# Fitting a nanobody to a greasy patch with charged edges

A binder that covers exposed leucines can gain from burying them, but it must also accommodate the charged groups beside them, which are costly to strip of water. That was the problem posed by this site on the FdxN element excision controlling factor protein from Cyanobacteriota. All structures and binding changes described here are a computer model's predictions, not experimental observations.

Target sequence: MDKLNLYRELIQKLLTARAKLRSKSDPVESQTIFDTTKDHYQLVHVGWKDSSTRIYGCVLHIDIKDGKIWVQHDGTEDAIADQLVSEGVPKQDIVIAYHAPHVRQYTEFAVG

Starting nanobody: QVKLEESGGGLVQAGGSLRLSCAASGSTDSISVMGWFRQAPGKEREFVADIWLKLGIPYYADSVKGRFTIYRDNYKNTVYLQMNSLKPEDTAVYYCNAVSLRSGESYWGQGTQVTVSS

Predicted starting complex, target first:
């Protein structure tokens, strides 16, 4: 199996599982948005919390770029990067992209 | 090294069922994913199904979705492919595959023949 195709599988499954954590009675929807051709993967919350409170925002944004998984945004308490590692993804194949490039060298994750 | 041993192939009439098994032995600690590919004569090897061993979540090629089920044995490094509603187009050599993402190693079985007669 090709490593990048396995990363595509894993990312899609993890985001889909995270989207299903919302109750069906919750008026705010969790939507997954996947572009498997350009390797952009998002989980978005969208809706109205009540009659006057708009909810719209990215919860997770992950790209595959240069043979690695780029975590562009993570608004969750359970870091998606730790979940990727627990599934066997080497830390050197993960970029914590919401950290400035000069900070990335101080972790075991990839710089870019 | 990891060794993969397939079993369960054979001859079956269209509409029938078979169950393939793949047992992994050796240095199996870091295997992330196990699955199945198939190759018909004169064709390229194609993906059939895989399962992430820790998550237990399967993934299927569109051509087999709804007819095939992949699952694992929690106590052994063994995966199964239940193949139902078999068609002549499913005739191929089926290869087990195992991948360790940590080591970057990919392992293949020797293959088991599945022949579906009309």
């Amino acid at each position: 199996m090709d490593k990048l195709n396995l990363y595509r599988e894993l990312i899609q499954k993890l985001l889909t599982a995270r989207a299903k954590l919302r109750s069906k009675s919750d008026p705010v929807e969790s939507q997954t948005i996947f572009d498997t051709t350009k390797d952009h993967y998002q989980l978005v919350h969208v809706g109205w919390k009540d009659s006057s409170t708009r909810i719209y925002g990215c919860v997770l944004h992950i790209d595959i770029k240069d043979g690695k998984i780029w975590v562009q945004h993570d608004g969750t308490e359970d870091a998606i990067a730790d979940q990727l590692v627990s599934e066997g993804v080497p830390k050197q194949d993960i970029v914590i992209a919401y950290h400035a490039p000069h900070v990335r060298q101080y972790t075991e994750f990839a710089v870019g | 090294q990891v060794k993969l041993e397939e079993s369960g192939g054979g001859l079956v009439q269209a509409g029938g069922s078979l169950r393939l098994s793949c047992a992994a032995s050796g240095s199996t600690d870091s295997i992330s994913v196990m699955g199945w590919f198939r190759q018909a004569p004169g064709k390229e090897r194609e993906f059939v199904a895989d399962i992430w061993l820790k998550l237990g979540i399967p993934y299927y090629a569109d051509s087999v979705k709804g007819r095939f089920t992949i699952y694992r044995d929690n106590y052994k490094n063994t995966v199964y492919l239940q193949m139902n509603s078999l068609k002549p187009e499913d005739t191929a050599v089926y290869y087990c595959n195992a991948v360790s993402l940590r080591s970057g190693e990919s392992y293949w079985g020797q293959g088991t023949q599945v022949t579906v007669s009309s």

Residues are numbered sequentially along each chain, not by an antibody scheme. On the target, the site ran from M1 to L14 and from S86 to P90, with helical L6, L10 and L14 lying near E9, K13 and E87. All other positions named below are the binder's. Each trial modified the best design so far, called the parent.

## Trial 1: P58Y+S106D

The backbone of P58 in CDR2 hydrogen-bonded to target K13, while S106 in CDR3 grazed M1. Predicted affinity fell, and the parent stayed. The variant had no reliable pose. Proline may have helped shape the loop, but the two changes could not be separated.

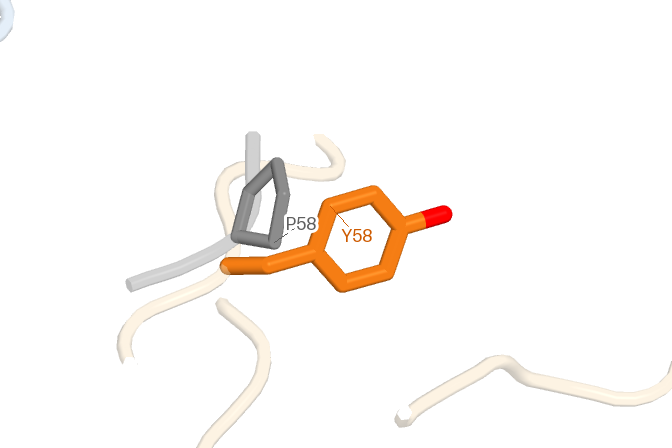
P58Y, with no target residue near enough to draw; close-ups show old side chains in gray, new ones in orange and target residues in blue. These views use one predicted model apiece and draw its polar contacts as dashes; the description keeps to bonds found in a majority of the models.

## Trial 2: D50I+L101R

D50 in CDR2 sat near the like-charged target E9, and L101 in CDR3 rested against Y7 and G88. The pair was predicted to diminish binding sharply and was dropped. No dependable pose emerged. Losing the leucine's nonpolar fit may have outweighed any relief of repulsion.

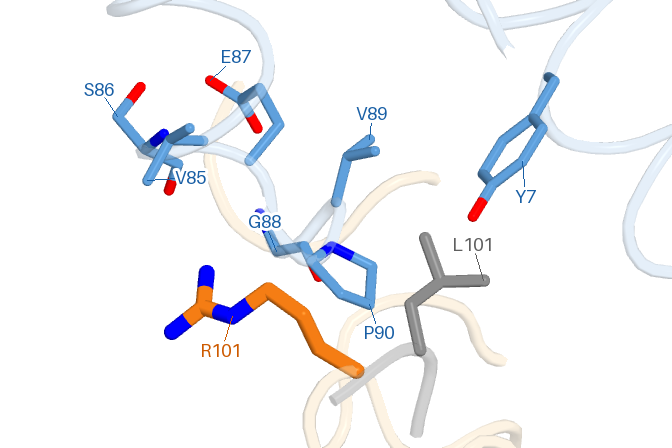
L101R overlaid on the parent's pose, near target Y7, G88 and P90.

## Trial 3: K54R+Y59D

In CDR2, K54 hydrogen-bonded to the backbone of target S86 and touched E87, while Y59 lay against E9 and K13. Predicted binding improved, making this the new parent. R54 kept the hydrogen bond and added packing on S86, and binder W52 reached K13. Arginine's broad, flat head may suit this helix end, although D59 came unfavorably close to E9 and neither change was tested alone.

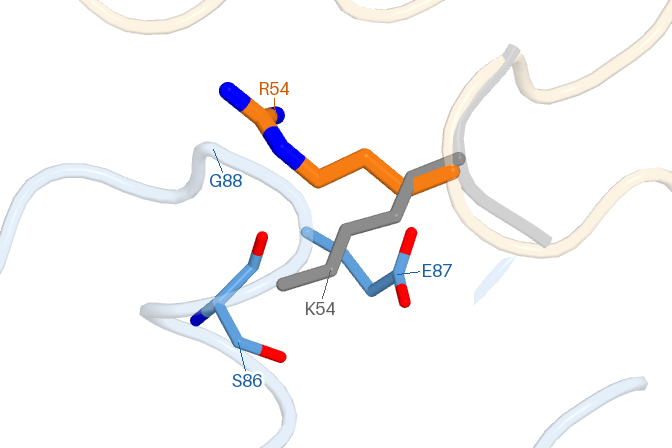
K54R beside target S86, E87 and G88.

## Trial 4: V33T+V99W+L101F

V33 in CDR1 and V99 in CDR3 both touched target L6, and L101 covered L6, Y7 and G88. The result was a large predicted loss, so the parent stood. The variant could not be placed with confidence. Two aromatic rings may have overfilled the space around L6.

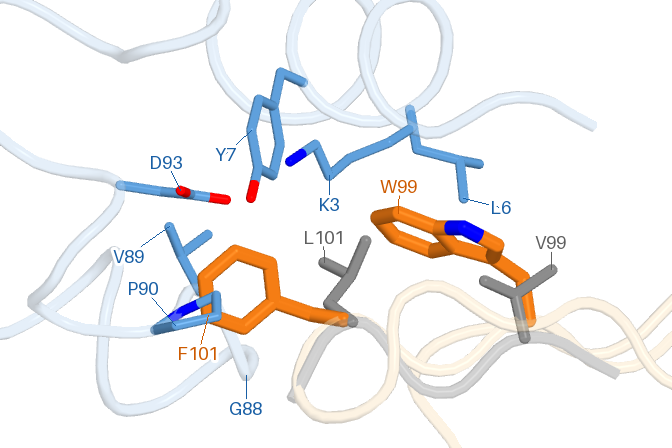
L101F and V99W overlaid on the parent's pose, near target K3, L6, Y7 and G88.

## Trial 5: D50E+L101Q+R102Y

D50 faced target E9, L101 covered L6, Y7 and G88, and R102 in CDR3 brushed G88 and P90. This variant underperformed badly in silico and was discarded. Its pose was uncertain. Glutamate preserved the negative charge, while glutamine put a polar group where leucine had probably fitted well.

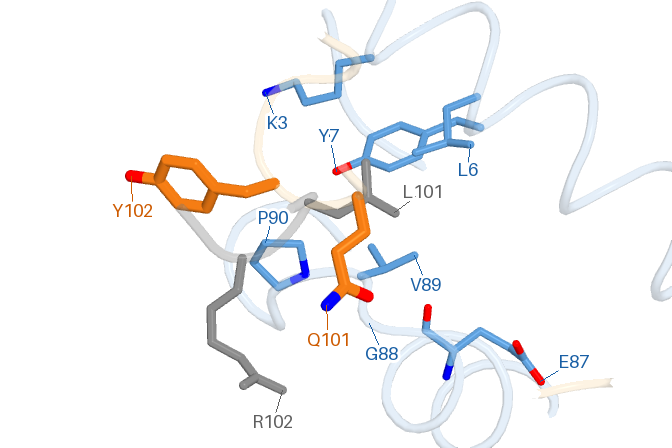
L101Q and R102Y near target L6, Y7, G88 and P90.

## Trial 6: V33Y+R54H

V33 touched target L6, and R54 engaged S86 and E87. Predicted affinity fell steeply, leaving the parent in place. There was no trustworthy pose, but tyrosine might have crowded L6, and histidine might have been too short to reach the S86 backbone.

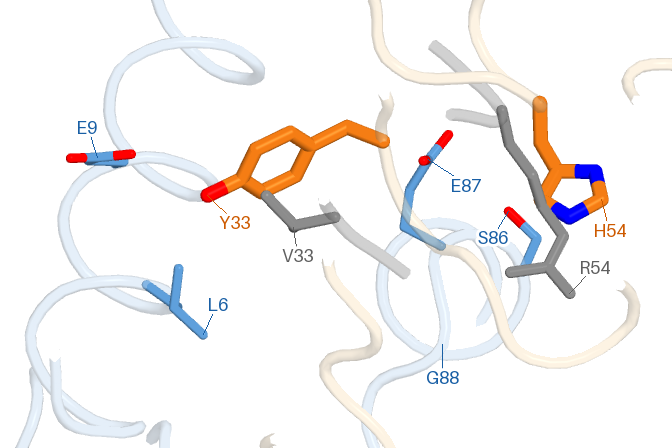
R54H and V33Y with target L6, E9, S86 and E87.

## Trial 7: I57V+V99L

I57 in CDR2 leaned on target K13, and V99 on L6. Predicted binding was greatly reduced, and both changes were dropped. Each new residue kept its partner, while binder W52 gained contact with E9 and framework F37 lost M1. These modest shifts did not explain so large a loss.

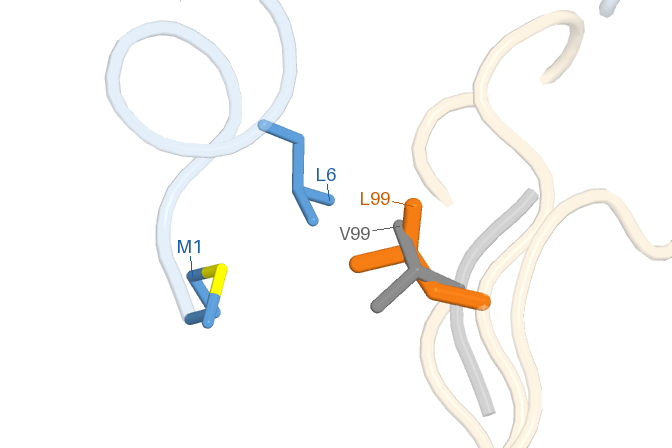
V99L next to target M1 and L6.

## Trial 8: L55S+D59H

L55 in CDR2 lay against target L14 and E87, and D59 sat near E9. Predicted binding was essentially unchanged, so the parent was retained. S55 hydrogen-bonded to E87 and H59 to E9. Binder W52 traded K13 for E87, and L101 added K3 and P90. The new contacts may have offset the lost packing on L14.

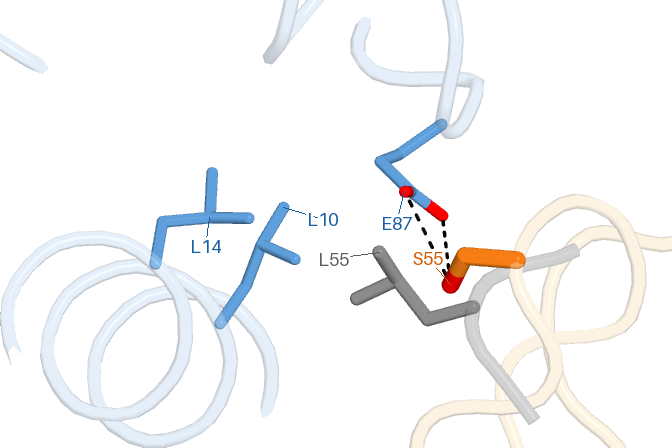
L55S with target L10, L14 and E87.

## Trial 9: R54Y+L55N

R54 held the backbone of target S86, while L55 touched L14 and E87. A large predicted loss ruled the pair out. No reliable pose was found. Removing a long, positive donor and its nonpolar neighbor together may have loosened this end of CDR2.

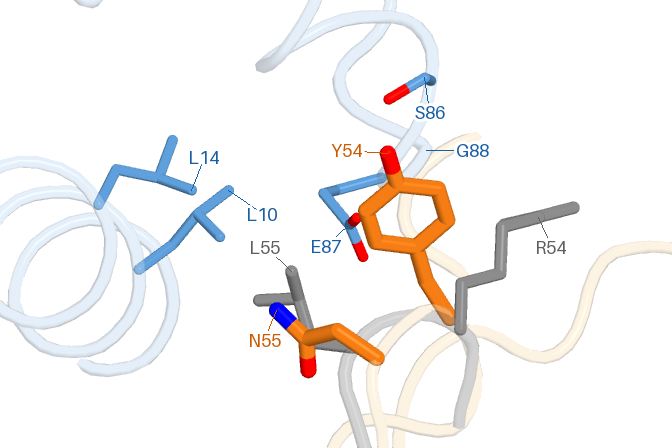
R54Y and L55N overlaid on the parent's pose, near target L14, S86 and E87.

## Trial 10: D50M+D59N

Both aspartates lay close to the negative target E9. Replacing them was predicted to diminish binding greatly, and the parent remained. M50 packed against M1, L6 and E9, and N59 hydrogen-bonded to E9 and K13. However, binder W52 and the P58 backbone both lost K13. That may have mattered, but the contacts gave no clear explanation.

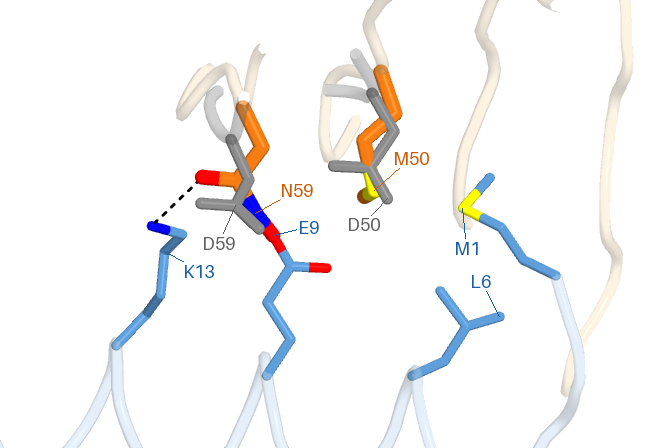
D50M and D59N among target M1, L6, E9 and K13.

## Trial 11: V33L+R54E+V99I

Both valines touched target L6, and R54 hydrogen-bonded to S86. Predicted affinity fell, and nothing was carried forward. The larger L33 and I99 only skimmed L6, while E54 lost the hydrogen bond and lay against the like-charged E87. The L55 backbone gained a bond to E87, but F37 lost M1 and P58 lost its bond to K13. Poorer shape and charge matching probably both contributed.

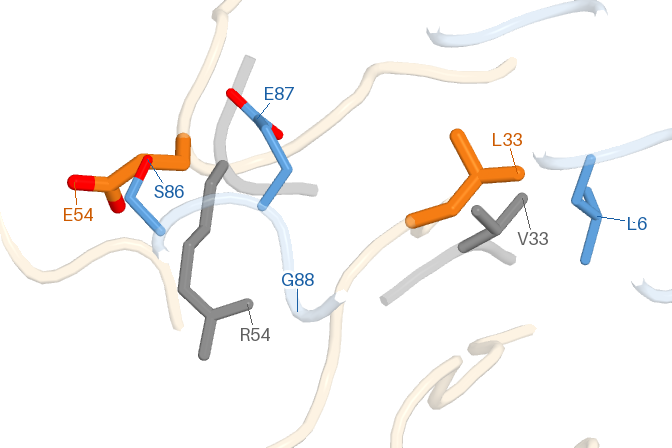
R54E and V33L with target L6, S86 and E87.

## Trial 12: D59P+R102Y

D59 neighbored target E9, and R102 brushed G88 and P90. The variant underperformed heavily in silico and was set aside. P59 made no lasting contact, and Y102 remained peripheral. Although the L55 backbone bonded to E87, binder I57 and P58 both lost K13, suggesting that a second consecutive proline distorted the loop.

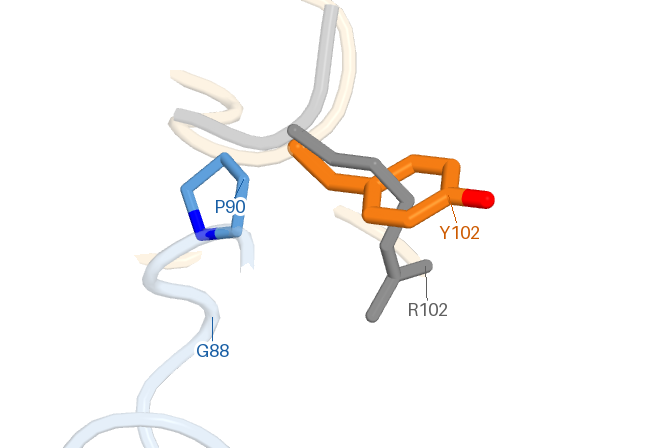
R102Y beside target G88 and P90.

## Trial 13: D50Q+I57D+N97R

D50 faced target E9, I57 leaned on K13, and N97 in CDR3 grazed M1. Predicted affinity rose, and this design became the parent. Q50 hydrogen-bonded to E9, D57 and the existing D59 formed salt bridges with K13, and R97 paired with target D2. Better charge matching probably outweighed the loss of the F37 contact with M1 and the W52 hydrogen bond to E9.

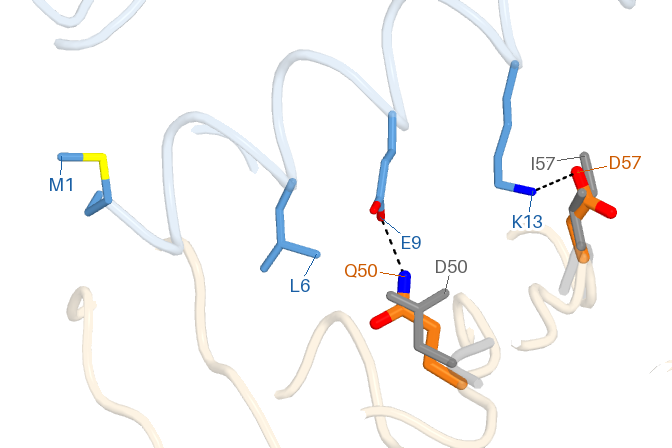
D50Q and I57D with target M1, L6, E9 and K13.

## Trial 14: R54K+D57I

R54 engaged target S86 and E87, and D57 paired with K13. Restoring both starting residues reduced predicted binding, so the parent stayed. K54 kept the hydrogen bond but lost the packing, and I57 touched K13 without a salt bridge. Those losses seemingly outweighed a new backbone bond between binder R102 and target G88.

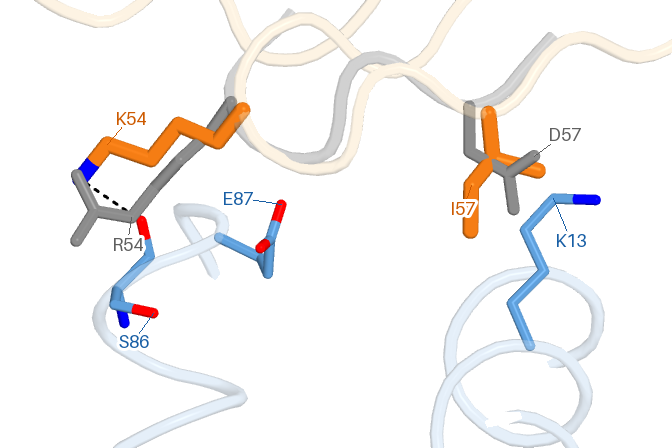
R54K and D57I with target K13, S86 and E87.

## Trial 15: L55V+P58I

L55 touched target L14 and E87, while P58 now only grazed K13. Predicted binding was sharply reduced, and the pair was dropped. V55 lost L14 and merely brushed S86 and E87, and I58 found no stable partner, though binder S106 bonded to D2. Shorter reach at 55 or altered loop shape at 58 could have been responsible.

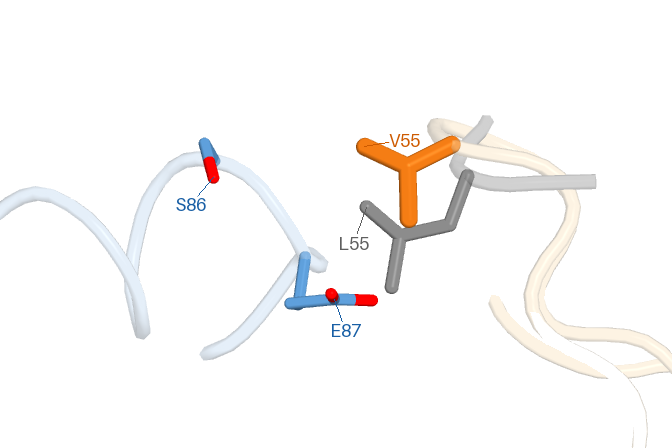
L55V near target S86 and E87, with the parent overlaid on the new pose.

## Trial 16: W52F+R97N

W52 in CDR2 spanned target L6, L10 and K13, and R97 paired with D2. Predicted affinity held about level, and the parent was kept. F52 covered the same residues plus E9. N97, V33 and F37 packed against M1, and V33 against L6, while Q50 lost its bond to E9. A smaller aromatic ring apparently sufficed, and the added packing may have compensated for the lost polar contacts.

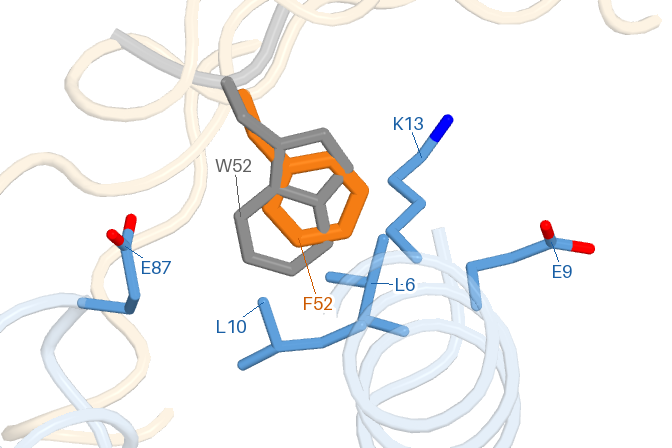
W52F against target L6, E9, L10 and K13.

## Trial 17: S32N+L55P+D57N

S32 in CDR1 skimmed target E87 and G88, L55 touched L14 and E87, and D57 paired with K13. Predicted affinity dropped steeply, and the parent stood. The pose was unresolved. Proline may have strained CDR2, and neutral asparagine could not preserve the salt bridge.

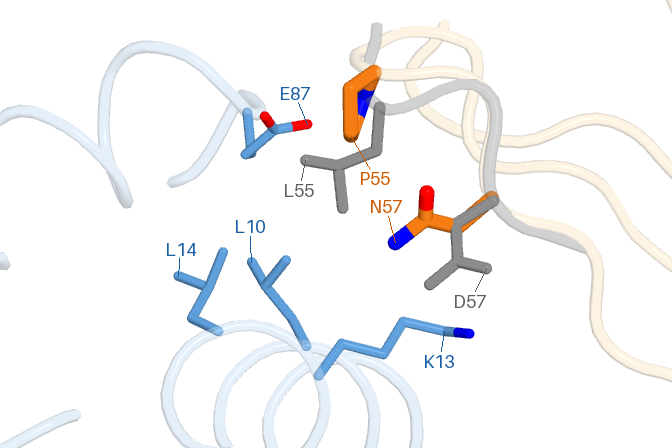
L55P and D57N overlaid on the parent's pose, near target L10, K13, L14 and E87.

## Trial 18: S103L+S106D

In CDR3, S103 had no lasting target contact and S106 grazed target D2. The pair was predicted to boost binding and gave a new parent. D106 packed against M1 and hydrogen-bonded to its backbone, while L103 stayed clear of the target. Binder V99 gained M1 and R102 formed a backbone bond with G88, although R97 lost D2. A better grip on the chain's start was the likely reason, but L103 could have acted indirectly. S106D had also appeared in the predicted loss of trial 1, with a different partner and parent.

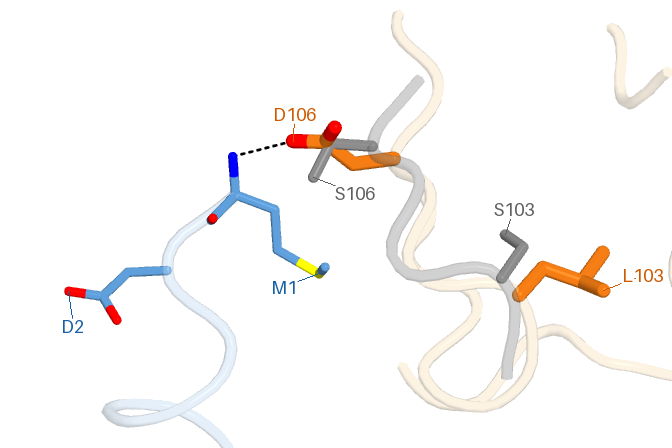
S106D and S103L near target M1 and D2.

## Trial 19: W52D+V99F

W52 spanned target L6, L10 and K13, and V99 touched M1 and L6. A large predicted loss followed, and the parent was retained. No credible pose emerged. Aspartate probably left the leucines poorly covered, and phenylalanine may have been too bulky beside L6.

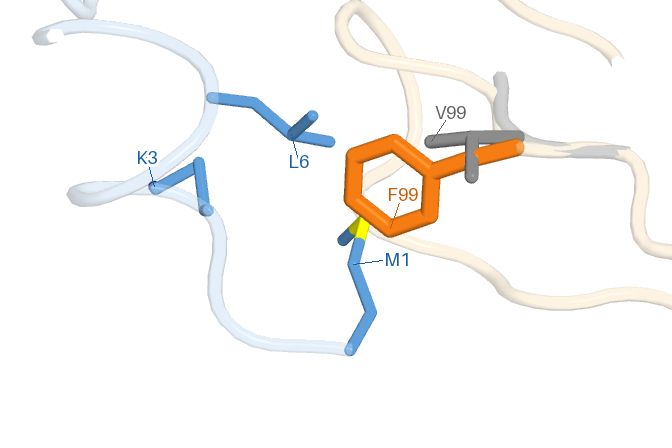
V99F overlaid on the parent's pose, near target M1, K3 and L6.

## The resulting design

The best design came from trial 18 and carried D50Q+K54R+I57D+Y59D+N97R+S103L+S106D. Its predicted binding was far better than that of the start, and its interface was modelled with confidence.

Final sequence: QVKLEESGGGLVQAGGSLRLSCAASGSTDSISVMGWFRQAPGKEREFVAQIWLRLGDPDYADSVKGRFTIYRDNYKNTVYLQMNSLKPEDTAVYYCRAVSLRLGEDYWGQGTQVTVSS

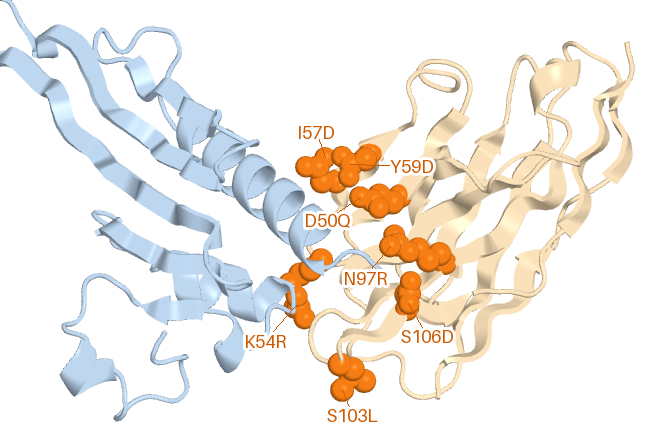
The whole final complex, with the target in pale blue, the binder in pale orange and side chains that differ from the start as orange spheres.

## What the predictions favor at this site

The predictions favored an aromatic residue at binder position 52 over target L6 and L10, a compact valine at 99 against M1 and L6, and leucine at 101 against L6, Y7 and G88. Leucine at 55 covered L14 and E87, though serine was tolerated alongside D59H.

Around that core, they favored matched polar groups: neutral Q50 facing target E9, aspartates at 57 and 59 facing K13, R54 reaching S86 and E87, and D106 at the M1 backbone. The salt bridge from binder R97 appeared dispensable.

Changes to avoid included larger side chains at 33 or 99, replacing P58 or L101, new prolines in CDR2, and acidic residues at 52 or 54. Every trial combined changes, so these preferences remain inferences about individual positions.